# Changes to a minibinder against a DUF669 domain-containing protein

The starting design was a helical minibinder of 70 residues, modelled against a DUF669 domain-containing protein.

Target sequence: MATLNFDANQVEPTNSLEPIPAGKYVAVITDSEMKPTKAGTGQYLQLTFEIIEGEFKGRLLWVRLNLDNPNETAVQIAQAELSAICRAAGVMIAKDSQELHSLPMMINVRLKRRIDTGEMHNEIRGYSATAPAPASNPAQASTAPWKR

Starting design: GGRAYSREEIREVLRVAVKYKDIPVAEVMRRMRAQGYSERAVLLYWILEEIGVFDEDSAYYKLEAVARNQ

A model of the two together, with the target as the first chain:
């Protein structure tokens, strides 16, 4: 038996999800999953972003895209955001969300206060490339999951 | 395009969303109509609940971009 003189109230737990500072971070998408909406009338694509360099390497951020929703405006918002993500990743035609995985991009992270809880949280507000966009004809040019 | 929602419109509807946070969306929309809210305000409530945005600045940003593309 070992004596523990440990006060858990004095130490932050290792699984704390405290917000990170506002700023730009290099991140990749590490996971994507379709999930039902709260109302049950549609689905959203949840993307998991992982920061891959700097002080906050390994931190996760989530984005929800209402790509299948009876609310036309919600779909339009999701499509505009997905377009920005695709452009940042250099994948202009994506057949499957897995094609966006593990592709570095710059994310613009903001720190916002939720008006319903008063708690601070992170929001990804923008996406940009970490390198010049390819000018060539990539092998995935034949897929068109989103087209205007 | 279409016209963007004003910050005042968004603020009012966010207040509604906070007030009824534990009430189903369809029921809140019904109550808003019964209370004389315009269909524009009711639709805005639905949009904000579907996209899960509880911040005026973020809501304005997302909605303004869509309105410019209308």
């Amino acid at each position: 038996m070992a004596t523990l003189n440990f006060d858990a109230n004095q130490v932050e737990p290792t699984n704390s999800l405290e917000p990170i500072p506002a700023g730009k971070y290099v991140a990749v998408i590490t996971d994507s999953e379709m999930k039902p909406t709260k109302a049950g009338t549609g689905q959203y694509l949840q993307l998991t972003f992982e920061i891959i360099e700097g002080e906050f390497k390994g931190r996760l951020l989530w984005v929800r895209l209402n790509l299948d929703n009876p609310n036309e405006t919600a779909v339009q918002i999701a499509q505009a955001e997905l377009s920005a993500i695709c452009r940042a990743a250099g994948v202009m035609i994506a057949k499957d969300s897995q094609e966006l995985h593990s592709l570095p991009m710059m994310i613009n992270v903001r720190l916002k206060r939720r008006i319903d809880t008063g708690e601070m949280h992170n929001e990804i507000r923008g996406y940009s490339a970490t390198a010049p966009a390819p000018a060539s004809n990539p092998a995935q040019a034949s897929t068109a999951p989103w087209k205007r | 395009g279409g016209r963007a929602y004003s910050r005042e419109e968004i603020r009012e509807v966010l207040r509604v969303a906070v007030k009824y946070k534990d009430i189903p969306v369809a029921e809140v929309m019904r109550r808003m109509r019964a209370q004389g809210y315009s269909e524009r305000a009711v639709l805005l409530y639905w949009i904000l609940e579907e996209i899960g945005v509880f911040d005026e600045d973020s809501a304005y940003y997302k909605l303004e971009a869509v309105a410019r593309n209308q």

Binder helix 3 lay along the target's N66–N71 loop and the helix that follows. Helix 4 reached target I77 and the charged residues E81, K112, E123 and R125, while binder V18 and F54 rested on the target's I115–D116 loop. All structures and outcomes came from computation, not from experiment. Each variant was made from the best design so far, called the parent sequence.

## V18F and Y61L

Binder V18 touched target I115 and D116, and binder Y61 lay against target R125. The variant was predicted to bind far more weakly than the parent sequence. L61 still reached R125, but F18 kept only D116, and binder F54 lost its packing there. The added ring may have crowded this loop, though neither change was tested alone.

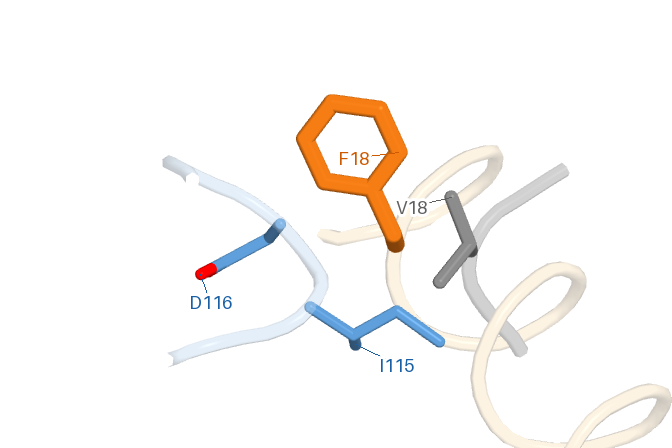
V18F beside target I115 and D116, with the old side chain gray, the new one orange and target residues blue. The close-ups each come from a single predicted structure, whose polar contacts are dashed; only those that persist from model to model count as bonds in the text.

## E49H and F54L

Binder E49 formed a salt bridge with target K38. Binder F54 leaned on target I115 and D116, with a backbone-to-backbone hydrogen bond to I115. Together the changes left predicted binding about the same and were not kept. L54 preserved the packing, but the bridge and hydrogen bond disappeared, suggesting that neither was essential.

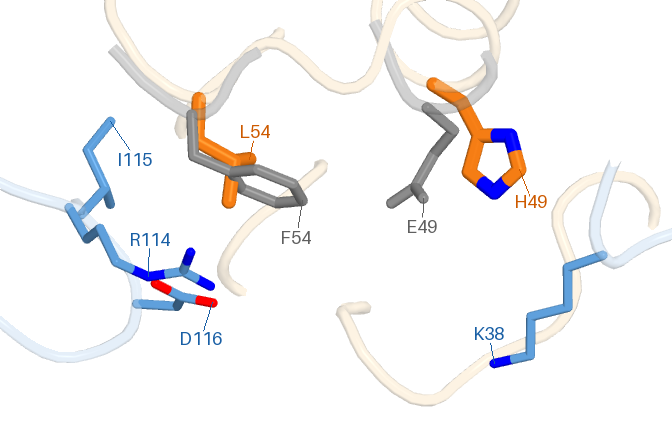
F54L and E49H with target K38, R114, I115 and D116.

## I47R and L63Y

Binder I47 rested on target T73, while binder L63 grazed T73 and I77. Relative to the parent sequence, modelled binding deteriorated sharply. The variant could not be placed reliably, so no contacts were available to explain the loss.

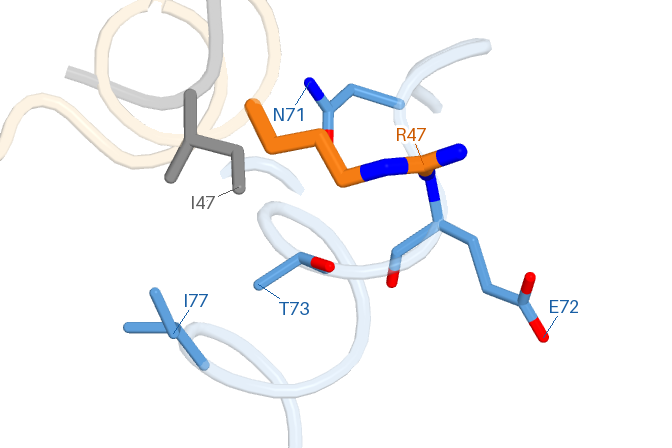
I47R laid onto the earlier design's pose, with target N71, E72, T73 and I77.

## I47N and S58K

Binder I47 touched target T73, and binder S58 hydrogen-bonded to target E123. This variant was expected to bind much more weakly than the parent sequence. Its placement was uncertain. Lysine might have been too long despite complementing E123 in charge, but I47N could equally have been responsible.

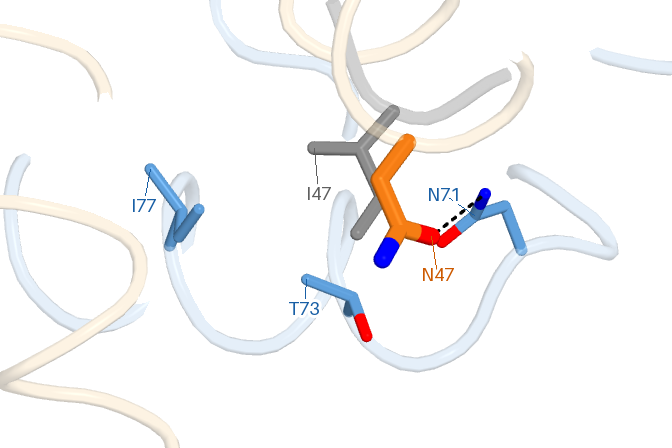
I47N with target N71, T73 and I77.

## I51L and D57A

Binder I51 sat against target A74 and I77, and binder D57 formed salt bridges with target K112 and R125. The pair greatly worsened predicted binding. L51 retained only I77, and A57 merely brushed K112. Losing both bridges was a plausible cause, although the altered packing may have contributed.

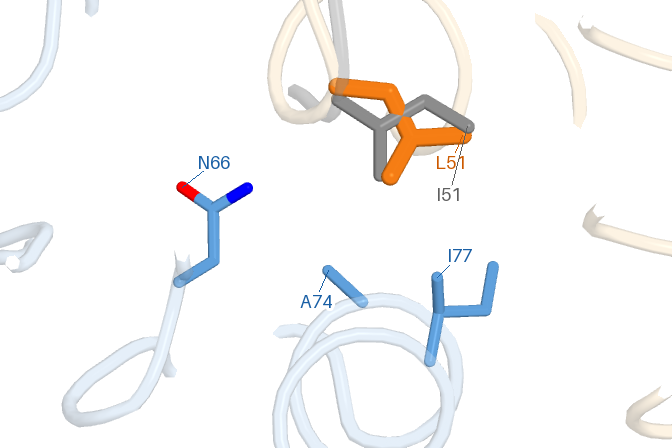
I51L with target N66, A74 and I77.

## D55Q

Binder loop residue D55 touched target K112 and lay near the like charge of target E123. Predicted binding stayed about level with the parent sequence, and D55 was retained. Q55 still touched K112, and binder E50 gained contact with target N71. The repulsion had apparently cost little.

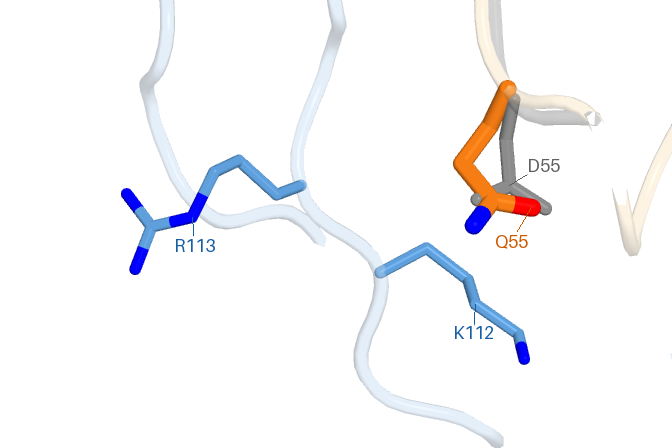
D55Q with target K112 and R113.

## L14F and I51V

Binder L14, in helix 1, just reached target I115, while binder I51 covered target A74 and I77. The variant was predicted to bind on par with the parent sequence and was set aside. F14 settled against I115, binder F54 traded its I115 packing for target R114, and V51 lost I77. Gains and losses may have cancelled.

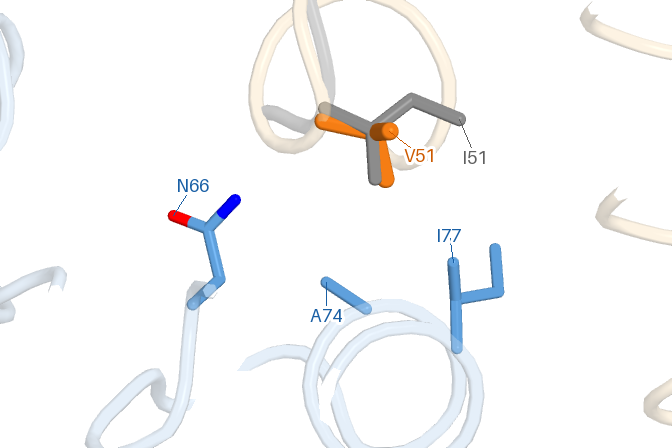
I51V with target N66, A74 and I77.

## S58T

Binder S58, in helix 4, hydrogen-bonded to target E123. Threonine improved predicted binding and entered the parent sequence. T58 lay against E123 in place of that bond, and binder D55 no longer sat close to E123. The extra methyl group probably gave a closer fit while keeping a hydroxyl among charged neighbours.

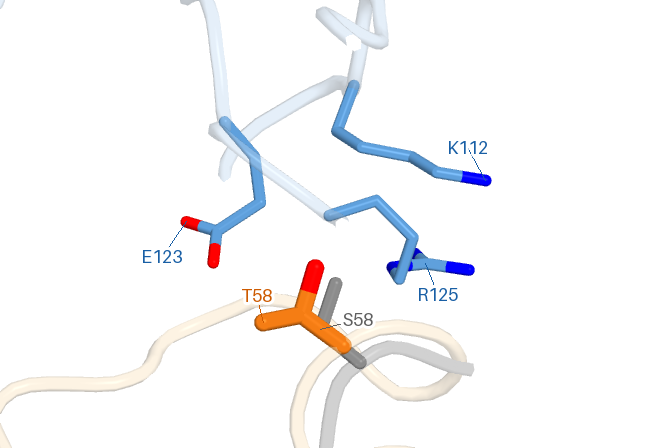
S58T with target K112, E123 and R125.

## W46Q

Binder W46, in helix 3, covered target P70 and N71. Relative to the new parent sequence, computed binding fell steeply. Q46 hydrogen-bonded to N71 but lost the packing. One polar bond apparently could not replace a broad ring against proline.

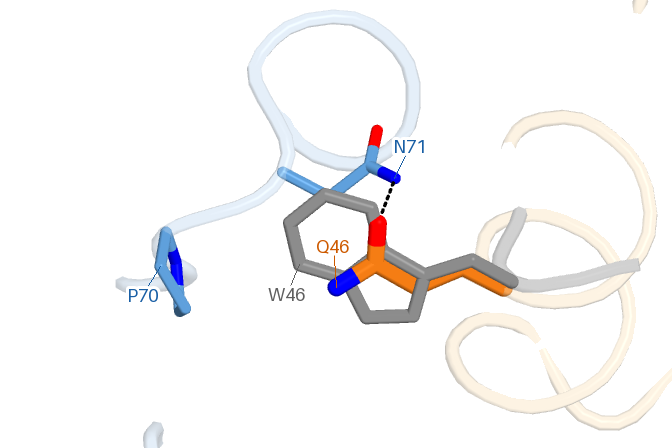
W46Q with target P70 and N71.

## E50W and F54Y

Binder E50 made a backbone hydrogen bond to target N66 and also bonded to N69. Binder F54 lay along target R114, I115 and D116. Far weaker binding than the parent sequence's was predicted. No dependable arrangement emerged; tryptophan may have been too bulky for the asparagine-rich loop.

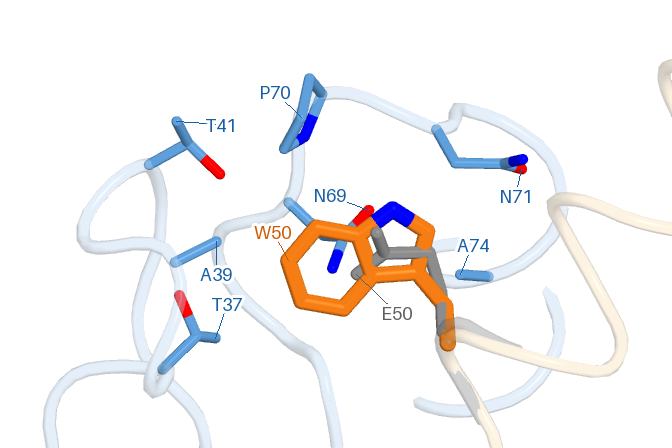
E50W with target T37, A39, T41, N69, P70, N71 and A74.

## V18M and D57Q

Binder V18 touched target I115 and D116, and binder D57 paired with target K112 and R125. These changes severely weakened predicted binding. The binder's position was unresolved. Neutral glutamine cannot form salt bridges, a likely cost that could not be separated from the effect of methionine.

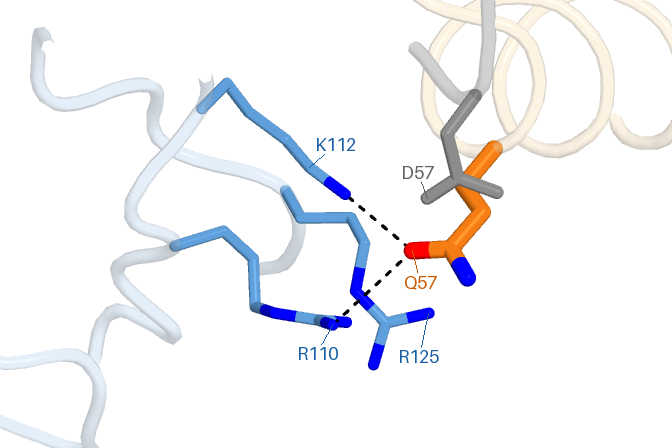
D57Q with target R110, K112 and R125.

## G2P and I47D

Binder G2, near the N-terminus, had no lasting target contact, and binder I47 rested on target T73. Modelled binding improved over the parent sequence, and both changes were carried forward.

P2 stayed off the target. D47 kept the T73 packing and hydrogen-bonded to target N71 and T73. Binder T58 gained a hydrogen bond to target E123, while binder Y61 lost one to the backbone of target R125. A short carboxylate plausibly suited the donors at the start of the target helix, though proline may also have helped by stiffening the binder's terminus.

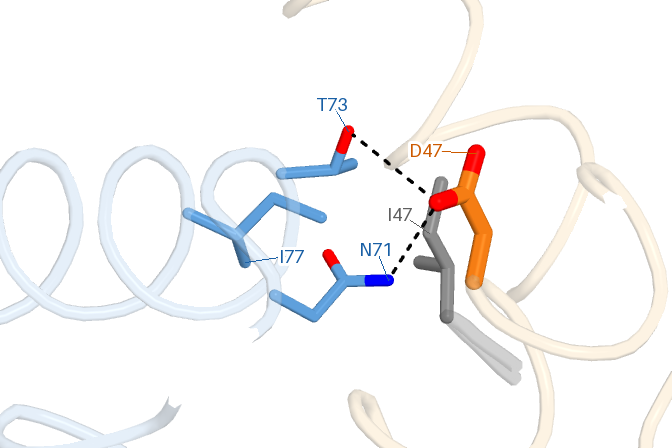
I47D with target N71, T73 and I77.

## V18R and V66A

Binder V18 met target I115 and D116, and binder V66 now lay on target T73 and I77. The variant was expected to bind far less well than the parent sequence. R18 kept both contacts, but binder F54 lost its I115 packing. A66 gave up T73 and gained a backbone hydrogen bond to target Q76. Crowding at 18, thinner packing at 66, or both could explain the loss.

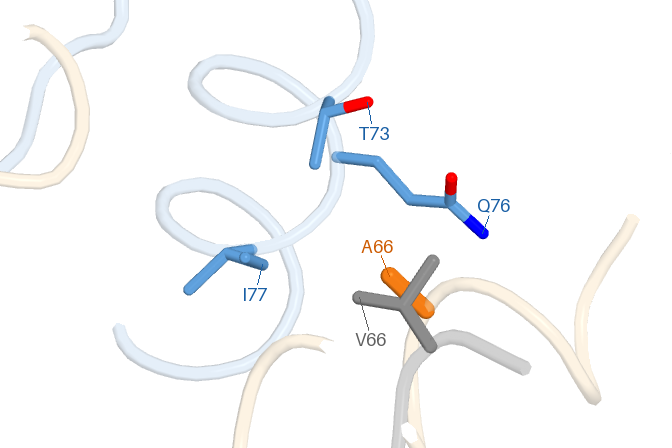
V66A with target T73, Q76 and I77.

## L43N

Binder L43, in helix 3, made no persistent target contact. The change had little effect on predicted binding and was dropped. N43 made no steady contact either, probably because this position lay outside the interface.

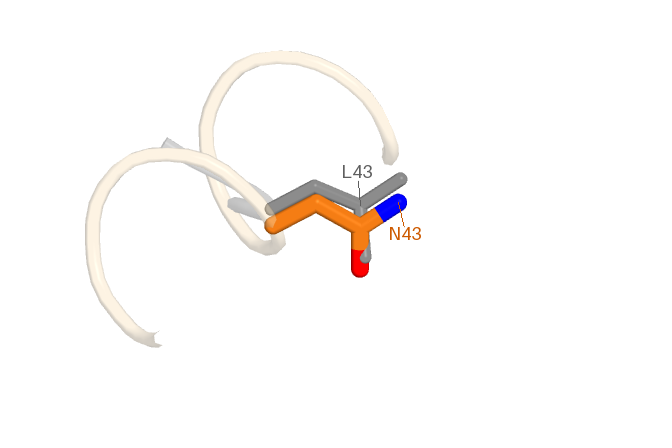
L43N, with no target residue close enough to draw.

## F54Y

Binder F54 touched target R114, I115 and D116 and bonded to the I115 backbone. Computed binding remained comparable to that of the parent sequence, which was retained. Y54 preserved every contact, so its hydroxyl seemed to add little. This pointed to E50W as the likelier cause of that earlier pair's loss.

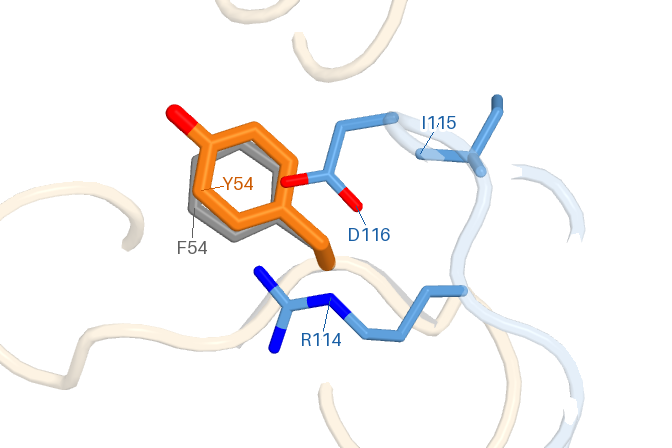
F54Y with target R114, I115 and D116.

## G52Q and F54Y

Binder loop residue G52 had no regular target partner, while F54 lay along target R114–D116. The variant was predicted to match the parent sequence and was not adopted. Y54 kept its contacts, and Q52 skimmed target K38 and R64. Binder E49 gained a salt bridge to K38 and binder V25 met target A39, but binder T58 lost hydrogen bonds to target E123 and R125, perhaps offsetting those gains.

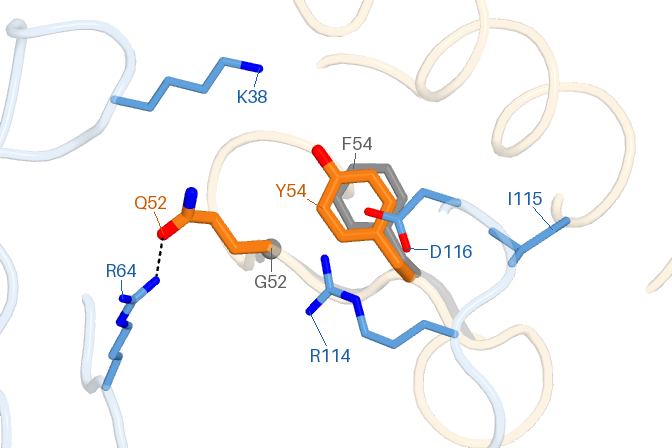
F54Y and G52Q with target K38, R64, R114, I115 and D116.

## The final design

The best design carried G2P, I47D and S58T. It was predicted to bind better than the start, with a confidently modelled interface.

Final sequence: GPRAYSREEIREVLRVAVKYKDIPVAEVMRRMRAQGYSERAVLLYWDLEEIGVFDEDTAYYKLEAVARNQ

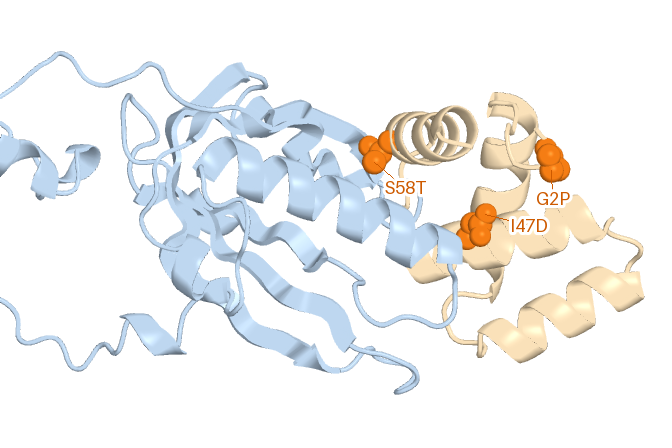
The final complex, with the target pale blue, the binder pale orange and side chains that differ from the start as orange spheres.

## What this target wants from a binder

Along target N66–I77, the predictions favored a broad aromatic ring at binder position 46, hydrogen-bonding carboxylates at 47 and 50, and branched hydrophobic side chains at 51 and 66. Against target K112, E123 and R125, they favored an acid at 57 and threonine at 58. At target I115, they favored compact valine at 18 beside phenylalanine, tyrosine or leucine at 54.

The predictions argued against trading the ring at 46 for glutamine. Large predicted losses also accompanied bigger residues at 18 or 50, arginine or asparagine at 47, neutral residues at 57, lysine at 58 and alanine at 66. Those warnings, like the preference for D47, rested on paired changes and were less certain.